# Recognizing a helix-and-loop surface on an Spx/MgsR protein

The surface covered by the binder consisted of short helices and their connecting loops on an Spx/MgsR family RNA polymerase-binding regulatory protein from Lactococcus. It offered hydrophobic side chains, acidic groups and exposed backbone to a helical minibinder of 92 residues. All structures here, and all verdicts on binding, came from calculation rather than experiment.

Target sequence: MIKVFVKPGSGSCRSAIKWFKKLDIPFQLIQLKDLSKEDLIHILSLTDQGVNQLITQNRGNSSAKGYQVRKHMDESASFDDLLELIRAHPETIKAPIITDEHKLLIGYNDEEIRTFIPRIKRDLQWQQFLH

Starting binder: MSYEEELLEKIREYVRKAIKEAYASGKLKGNMSRQEKFNVLKAYVMVRVFKRFKREIRRAENPEEFEEKVKREVRKIAYGVLYGSELEEILQ

Modelled complex:
Amino acid sequence: MIKVFVKPGSGSCRSAIKWFKKLDIPFQLIQLKDLSKEDLIHILSLTDQGVNQLITQNRGNSSAKGYQVRKHMDESASFDDLLELIRAHPETIKAPIITDEHKLLIGYNDEEIRTFIPRIKRDLQWQQFLH
Amino acid sequence: MSYEEELLEKIREYVRKAIKEAYASGKLKGNMSRQEKFNVLKAYVMVRVFKRFKREIRRAENPEEFEEKVKREVRKIAYGVLYGSELEEILQ
Repeated sequence: MIKVFVKPGSGSCRSAIKWFKKLDIPFQLIQLKDLSKEDLIHILSLTDQGVNQLITQNRGNSSAKGYQVRKHMDESASFDDLLELIRAHPETIKAPIITDEHKLLIGYNDEEIRTFIPRIKRDLQWQQFLH
Repeated sequence: MSYEEELLEKIREYVRKAIKEAYASGKLKGNMSRQEKFNVLKAYVMVRVFKRFKREIRRAENPEEFEEKVKREVRKIAYGVLYGSELEEILQ
């Protein structure tokens, strides 16, 4: 089951939702404020980049909250502490986060999001293209 | 239990043993960040797991898919050690 984790006020989140709906690909929409411990552990298990990959990297006016989240994730925060910070301050987290059982995509990307197209749907598109 | 379920349990046990060895050998320095500890721990464990269980993994129904499942389990256990309570259980 494809899961799309989103936050309010994100154009990239709206683009991802629109893309899956346009292609009639089923997905579960989850607000980052409702992120479960199991979902967080799964997201982290899909990447070698670690917890820091999830944190927004705003070069301009980085929020003090984003800095605190990075500090906690890097020093001594437990999973429960991380979940509380993410749920309370989803603006510090990169979004959308898109998963299935095997794949992770952070952010909206026109090319990488295509890896979530089911094989049957992809094969039919190739057949039509080759004719 | 299926072959893959039984194998995965053996791999989990070996992963915990390899983590204990990594701590005992001093590879995880006190001044390292959590990210640095994760990178070292994951690399140490993955090399040993895939060397030890190479033949068994190749016998899985879909070896490439099972290999990715093993990688996810290594990452989960490593995160459980670094951000959870699993380290105390491993070091007993």

The binder's second helix presented R34, Q35 and K42 to the target, and its third presented R72, R75, K76, Y79 and Y83. Each trial made replacements in the best binder so far, called the parent, and was compared with it.

## Y83D

Y83D was predicted to bind far worse, and no reliable complex emerged. The tyrosine had rested against target V51, F79 and L82, with a backbone hydrogen bond to F79. A short, charged aspartate was probably a poor match for this hydrophobic patch.

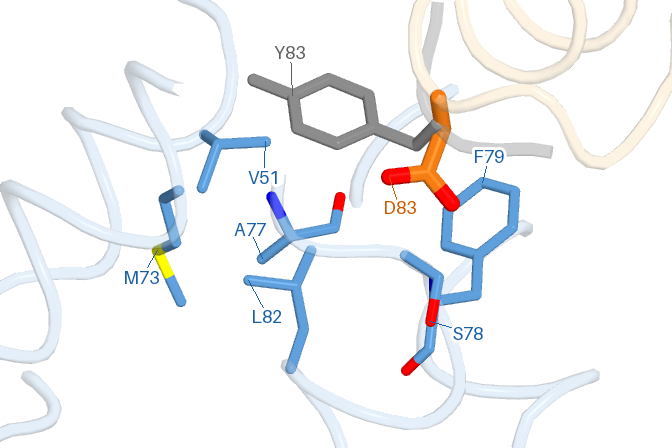
Y83D overlaid on the parent's pose near target V51, F79 and L82, with the old side chain gray, the new one orange and target residues blue. The close-ups each come from a single predicted structure, whose polar contacts are dashed; a bond that most other predictions lack is treated as absent in the text.

## R34F + Q35N + N39Q + Y79L

Computed binding held about level with R34F + Q35N + N39Q + Y79L, so the parent stayed. The binder settled differently: F34 lay against target S78 and F79 instead of D74 and S76, while N35 lacked the glutamine's hydrogen bonds. Q39 bonded to the backbone of target D48, and L79 met target I41, L44 and S45. Gains and losses may have cancelled.

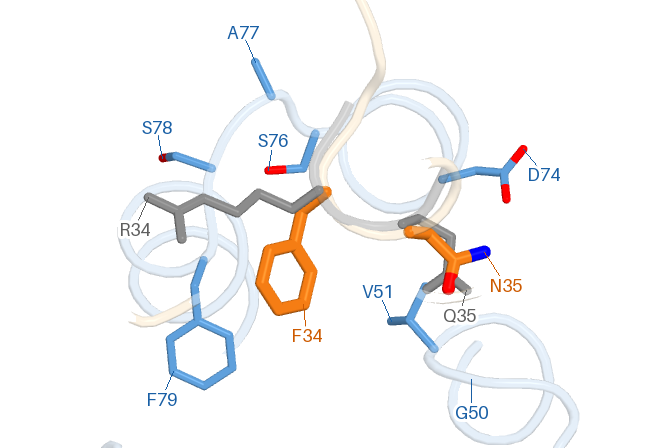
R34F and Q35N near target D74, S76, S78 and F79, with the parent overlaid on the new pose.

## R34Q + Q35N

R34Q + Q35N was predicted to strengthen binding greatly and became the parent. Q34 gave up the arginine's contacts with target D74 and only skimmed the surface. Q35 had bonded to target Q49 and D74, whereas the shorter N35 bonded to the backbone of Q49, V51 and N52. Binder F38, N39 and Y79 also gained contacts with target Q49 or G50.

An amide can both donate and accept hydrogen bonds, which suits exposed backbone. Yet N35 had made no such bonds beside F34, so its fit seemed to depend on context, and neither replacement could claim the gain alone.

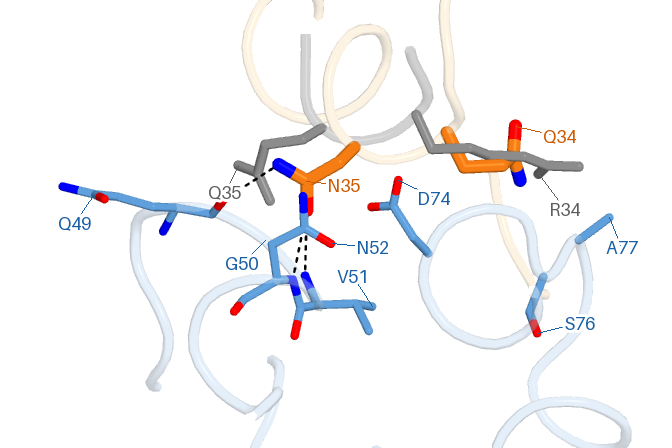
Q35N and R34Q beside target Q49, G50, V51, N52 and D74.

## K76L

Computed binding went up with K76L, which was carried forward. The lysine had touched target I41, while the leucine sat against S45, and binder R72 moved from target L46 and H102 toward S45. An uncharged side chain may have been cheaper to bury here.

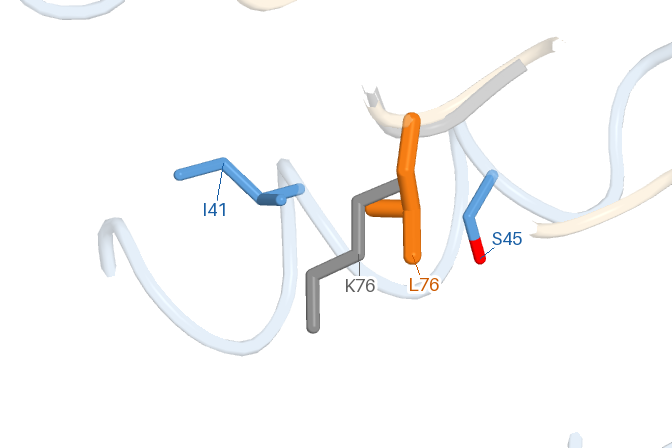
K76L beside target I41 and S45.

## R75L + Y79L

R75L + Y79L was predicted to weaken binding and was dropped. L75 still touched target S45 but lost the arginine's hydrogen bond to its backbone and the salt bridge to D48. L79 retained contact with target L44 and F79 without the tyrosine's bonds to T47 and G50. Binder K42 also lost its bridge to D48, leaving that stretch short of polar partners.

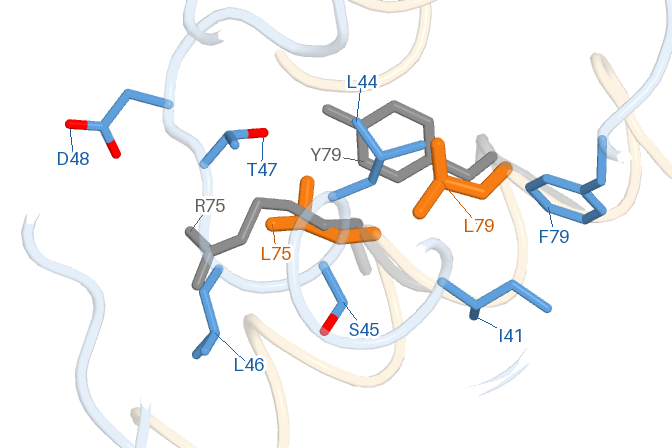
Y79L and R75L near target L44, S45, D48 and F79.

## N35W + Y83F

With N35W + Y83F, computed binding fell sharply. The tryptophan turned toward target V51 and M73, forfeiting the asparagine's backbone bonds, and binder F38 and N39 lost contacts with target Q49. F83 met target A77 and F79 but no longer V51 or L82. Both ends of the interface had changed, so the cost could not be apportioned.

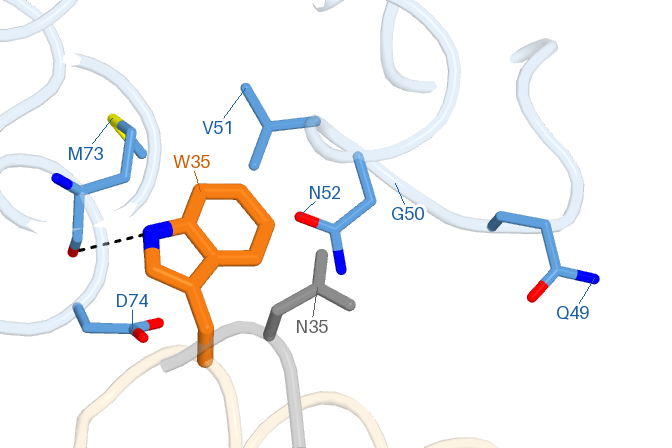
N35W near target Q49, V51, N52 and M73.

## F38L + N39L

The pair F38L + N39L was predicted to bind much worse. The phenylalanine had covered target Q49 and G50, whereas L38 only grazed G50. L39 still met Q49 but could not supply the asparagine's hydrogen bond, and binder K42's salt bridge disappeared. A flat ring may have covered the glycine-containing loop better than a branched chain.

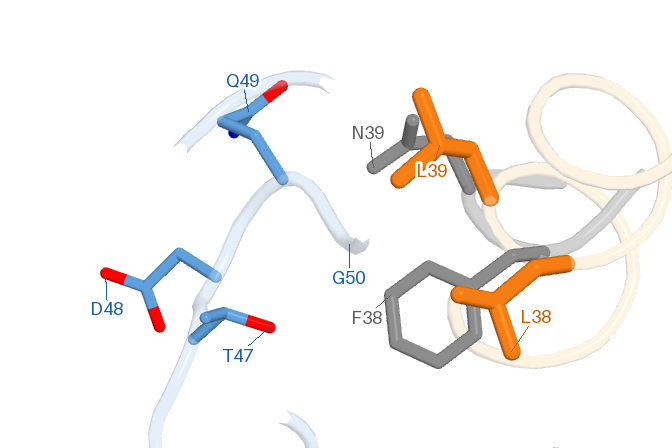
N39L and F38L beside target D48, Q49 and G50.

## F38Y + N39K + R75M + G84Y

F38Y + N39K + R75M + G84Y was predicted to weaken binding severely, leaving no dependable placement. Methionine could not reproduce R75's salt bridge to target D48. The other replacements altered the residues facing target Q49 and added bulk near target F79, and any might have contributed.

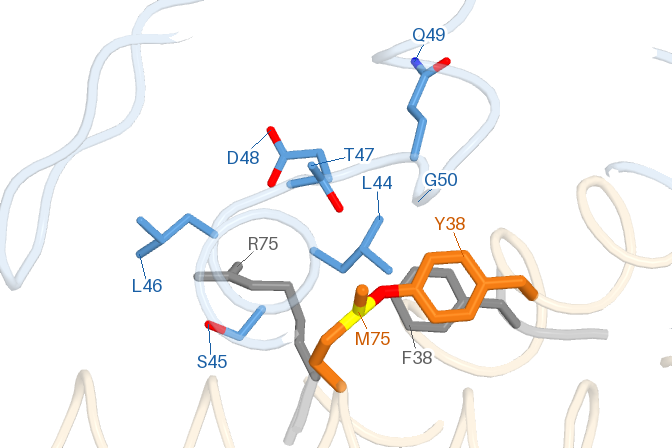
R75M and F38Y near target S45, D48, Q49 and G50.

## Q34I + N39Y + Y79A + Y83F

Computed binding dropped steeply for Q34I + N39Y + Y79A + Y83F, and the binder's position was uncertain. Alanine removed most of the side chain that had met target L44 and F79, a plausible cost. However, the simultaneous loss of binder N39's amide and Y83's hydroxyl prevented a single explanation.

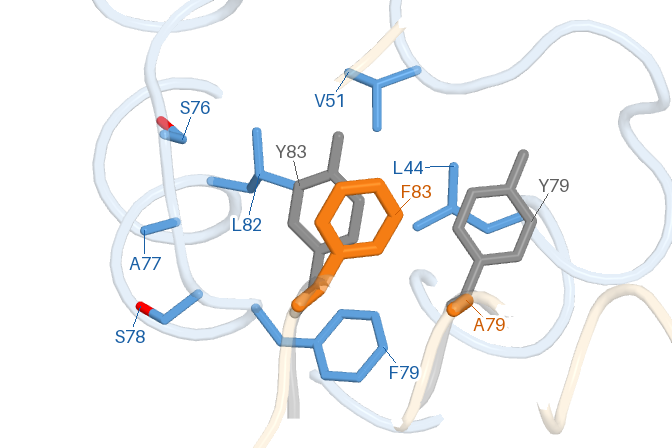
Y83F and Y79A overlaid on the parent's pose near target L44, V51, F79 and L82.

## Y79R + G80E

Y79R + G80E was predicted to bind far worse, with no convincing arrangement of the chains. Both original residues had lain near target F79, the tyrosine also touching L44. Introducing charges beside these nonpolar groups probably made burial costly.

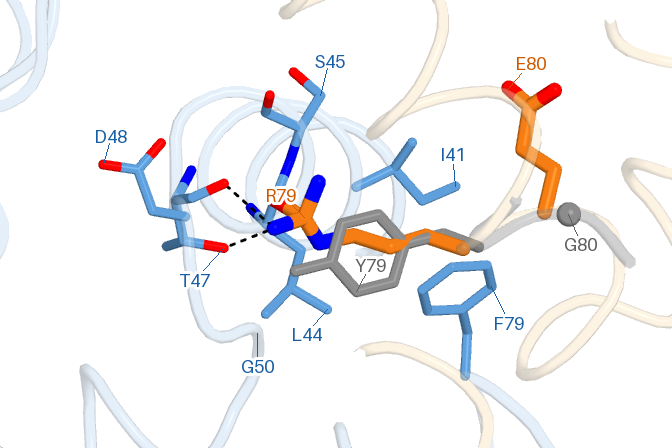
Y79R and G80E near target L44 and F79.

## N39D + R75Q

For N39D + R75Q, computed binding went down heavily and the modelled complex was unreliable. Aspartate lacked the donor group of N39, which had bonded to the backbone of target Q49, and glutamine lacked R75's charge. Together they made the binder more negative opposite target D48, which likely hurt.

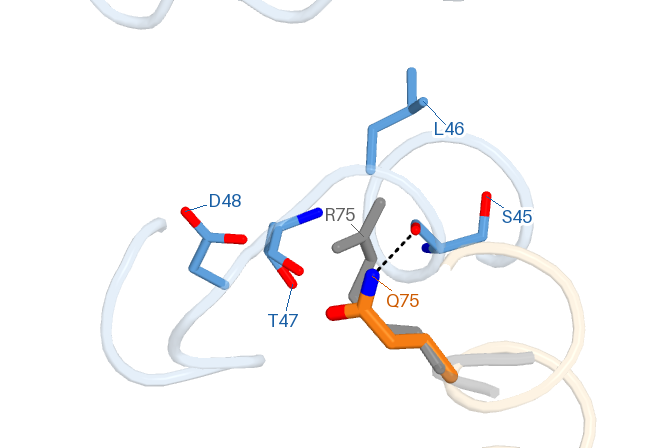
R75Q beside target S45, T47 and D48.

## K42V + M46L + Y79L + S85G

K42V + M46L + Y79L + S85G was predicted to bind better and became the parent. V42 abandoned the lysine's bonds to target D48, and binder positions 46 and 85 had no persistent target contact before or after. L79 traded the tyrosine's hydrogen bonds for a seat against target L44, S45 and F79. Meanwhile, R72 gained bonds to target H42 and S45, and R75 to the backbone of T47.

No replacement was isolated. Since Y79L had also appeared in a level trial and a losing one, leucine seemed acceptable here rather than demonstrably superior.

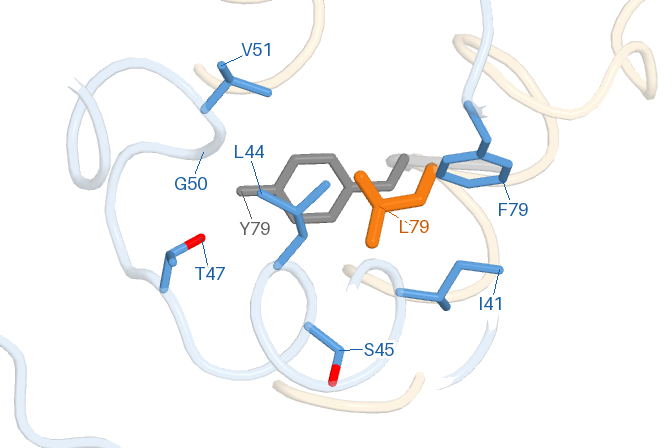
Y79L near target L44, S45, T47 and F79.

## R72K

R72K left computed binding essentially unchanged and was not retained. The lysine kept a hydrogen bond to target H42, lost the one to S45, and reached L46 and the backbone of E101, apparently an even exchange.

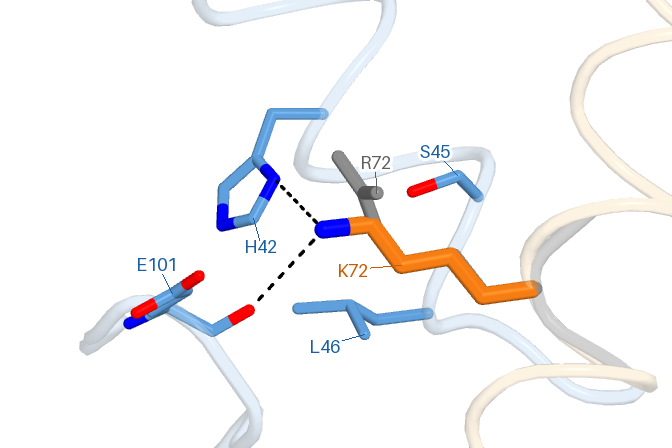
R72K among target H42, S45, L46 and E101.

## R72Q

R72Q was predicted to bind about as well as the parent, which stayed. Glutamine bonded to target S45 and touched L46 but released H42, suggesting that positive charge was dispensable at this position.

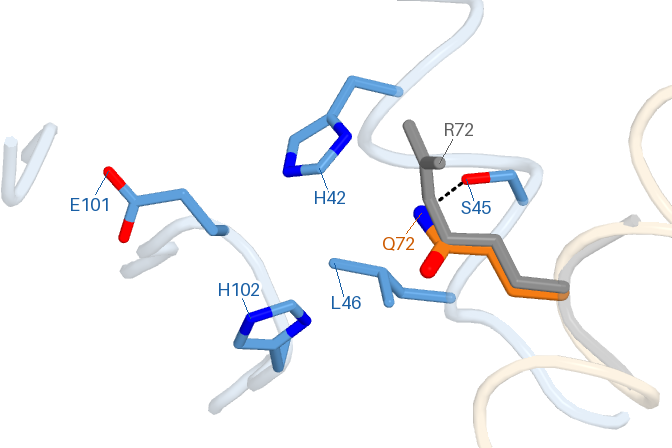
R72Q near target H42, S45 and L46.

## G84E

G84E made little difference to computed binding and was set aside. Where the glycine had brushed target F79, glutamate leaned against it and formed a salt bridge with target K37. The backbone bond between binder Y83 and target F79 vanished, as did the bond from binder N35 to target N52, perhaps offsetting the gain.

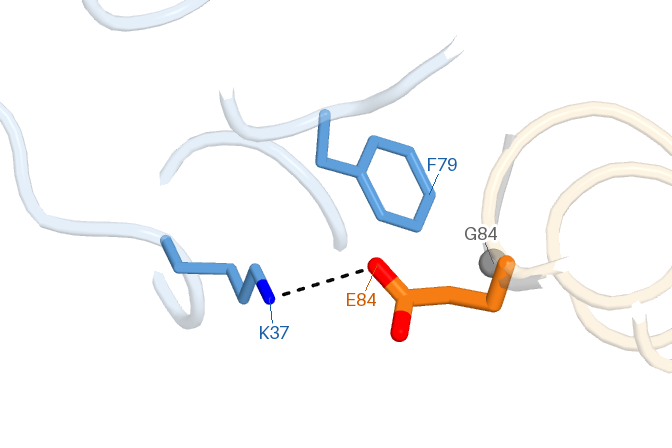
G84E beside target K37 and F79.

## N35D + F38L + R75V + G80A

N35D + F38L + R75V + G80A was predicted to weaken binding drastically and yielded no trustworthy complex. It removed N35's donor group, F38's ring and R75's charge, all of which had faced the target between S45 and N52. Their separate costs, and that of G80A, remained unknown.

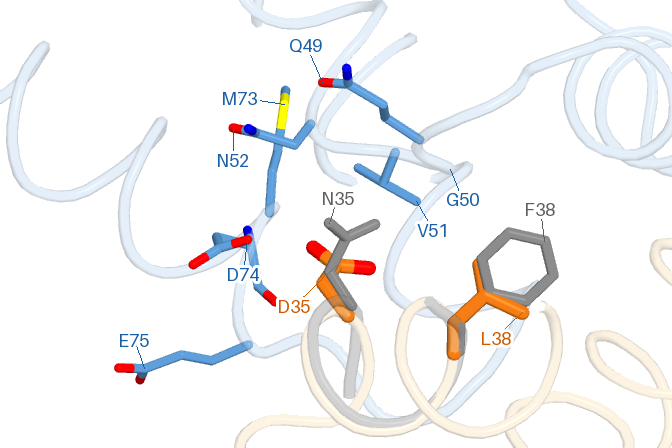
N35D and F38L overlaid on the parent's pose near target Q49, G50, V51 and N52.

## The resulting design and the target's preferences

The best design carried R34Q + Q35N + K42V + M46L + K76L + Y79L + S85G. It was predicted to bind far better than the starting binder, with a confidently modelled interface.

Final binder: MSYEEELLEKIREYVRKAIKEAYASGKLKGNMSQNEKFNVLVAYVLVRVFKRFKREIRRAENPEEFEEKVKREVRLIALGVLYGGELEEILQ

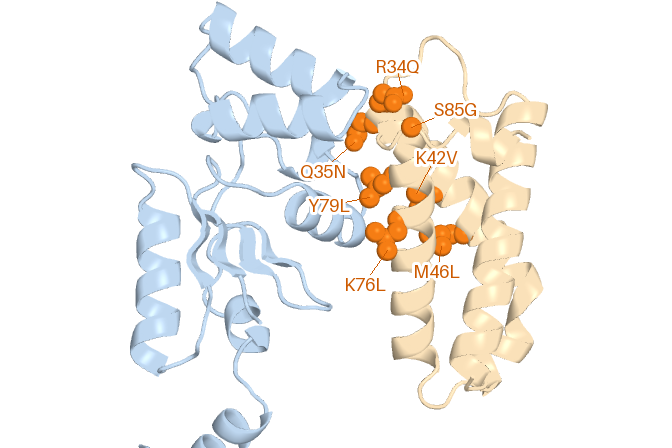
The final complex, with the target pale blue, the binder pale orange and side chains that differ from the start as orange spheres.

The predictions favored polar partners for the target's stretch from S45 to N52: binder N35 for its backbone, and R75 for its backbone and D48. Binder F38 and N39 covered target Q49 and G50, while Q34 lay against target S76 and A77. These preferences came from grouped replacements and remained inferences.

Elsewhere they favored hydrophobic contact: leucine at binder position 76, leucine or tyrosine at 79 against target L44 and F79, and tyrosine at 83 against target F79 and L82. Binder position 72 accepted arginine, lysine or glutamine, and position 84 tolerated glutamate. The predictions argued against aspartate at 83 and, less directly, against charges at 79 and 80, tryptophan or aspartate at 35, leucine at 38, and the loss of R75.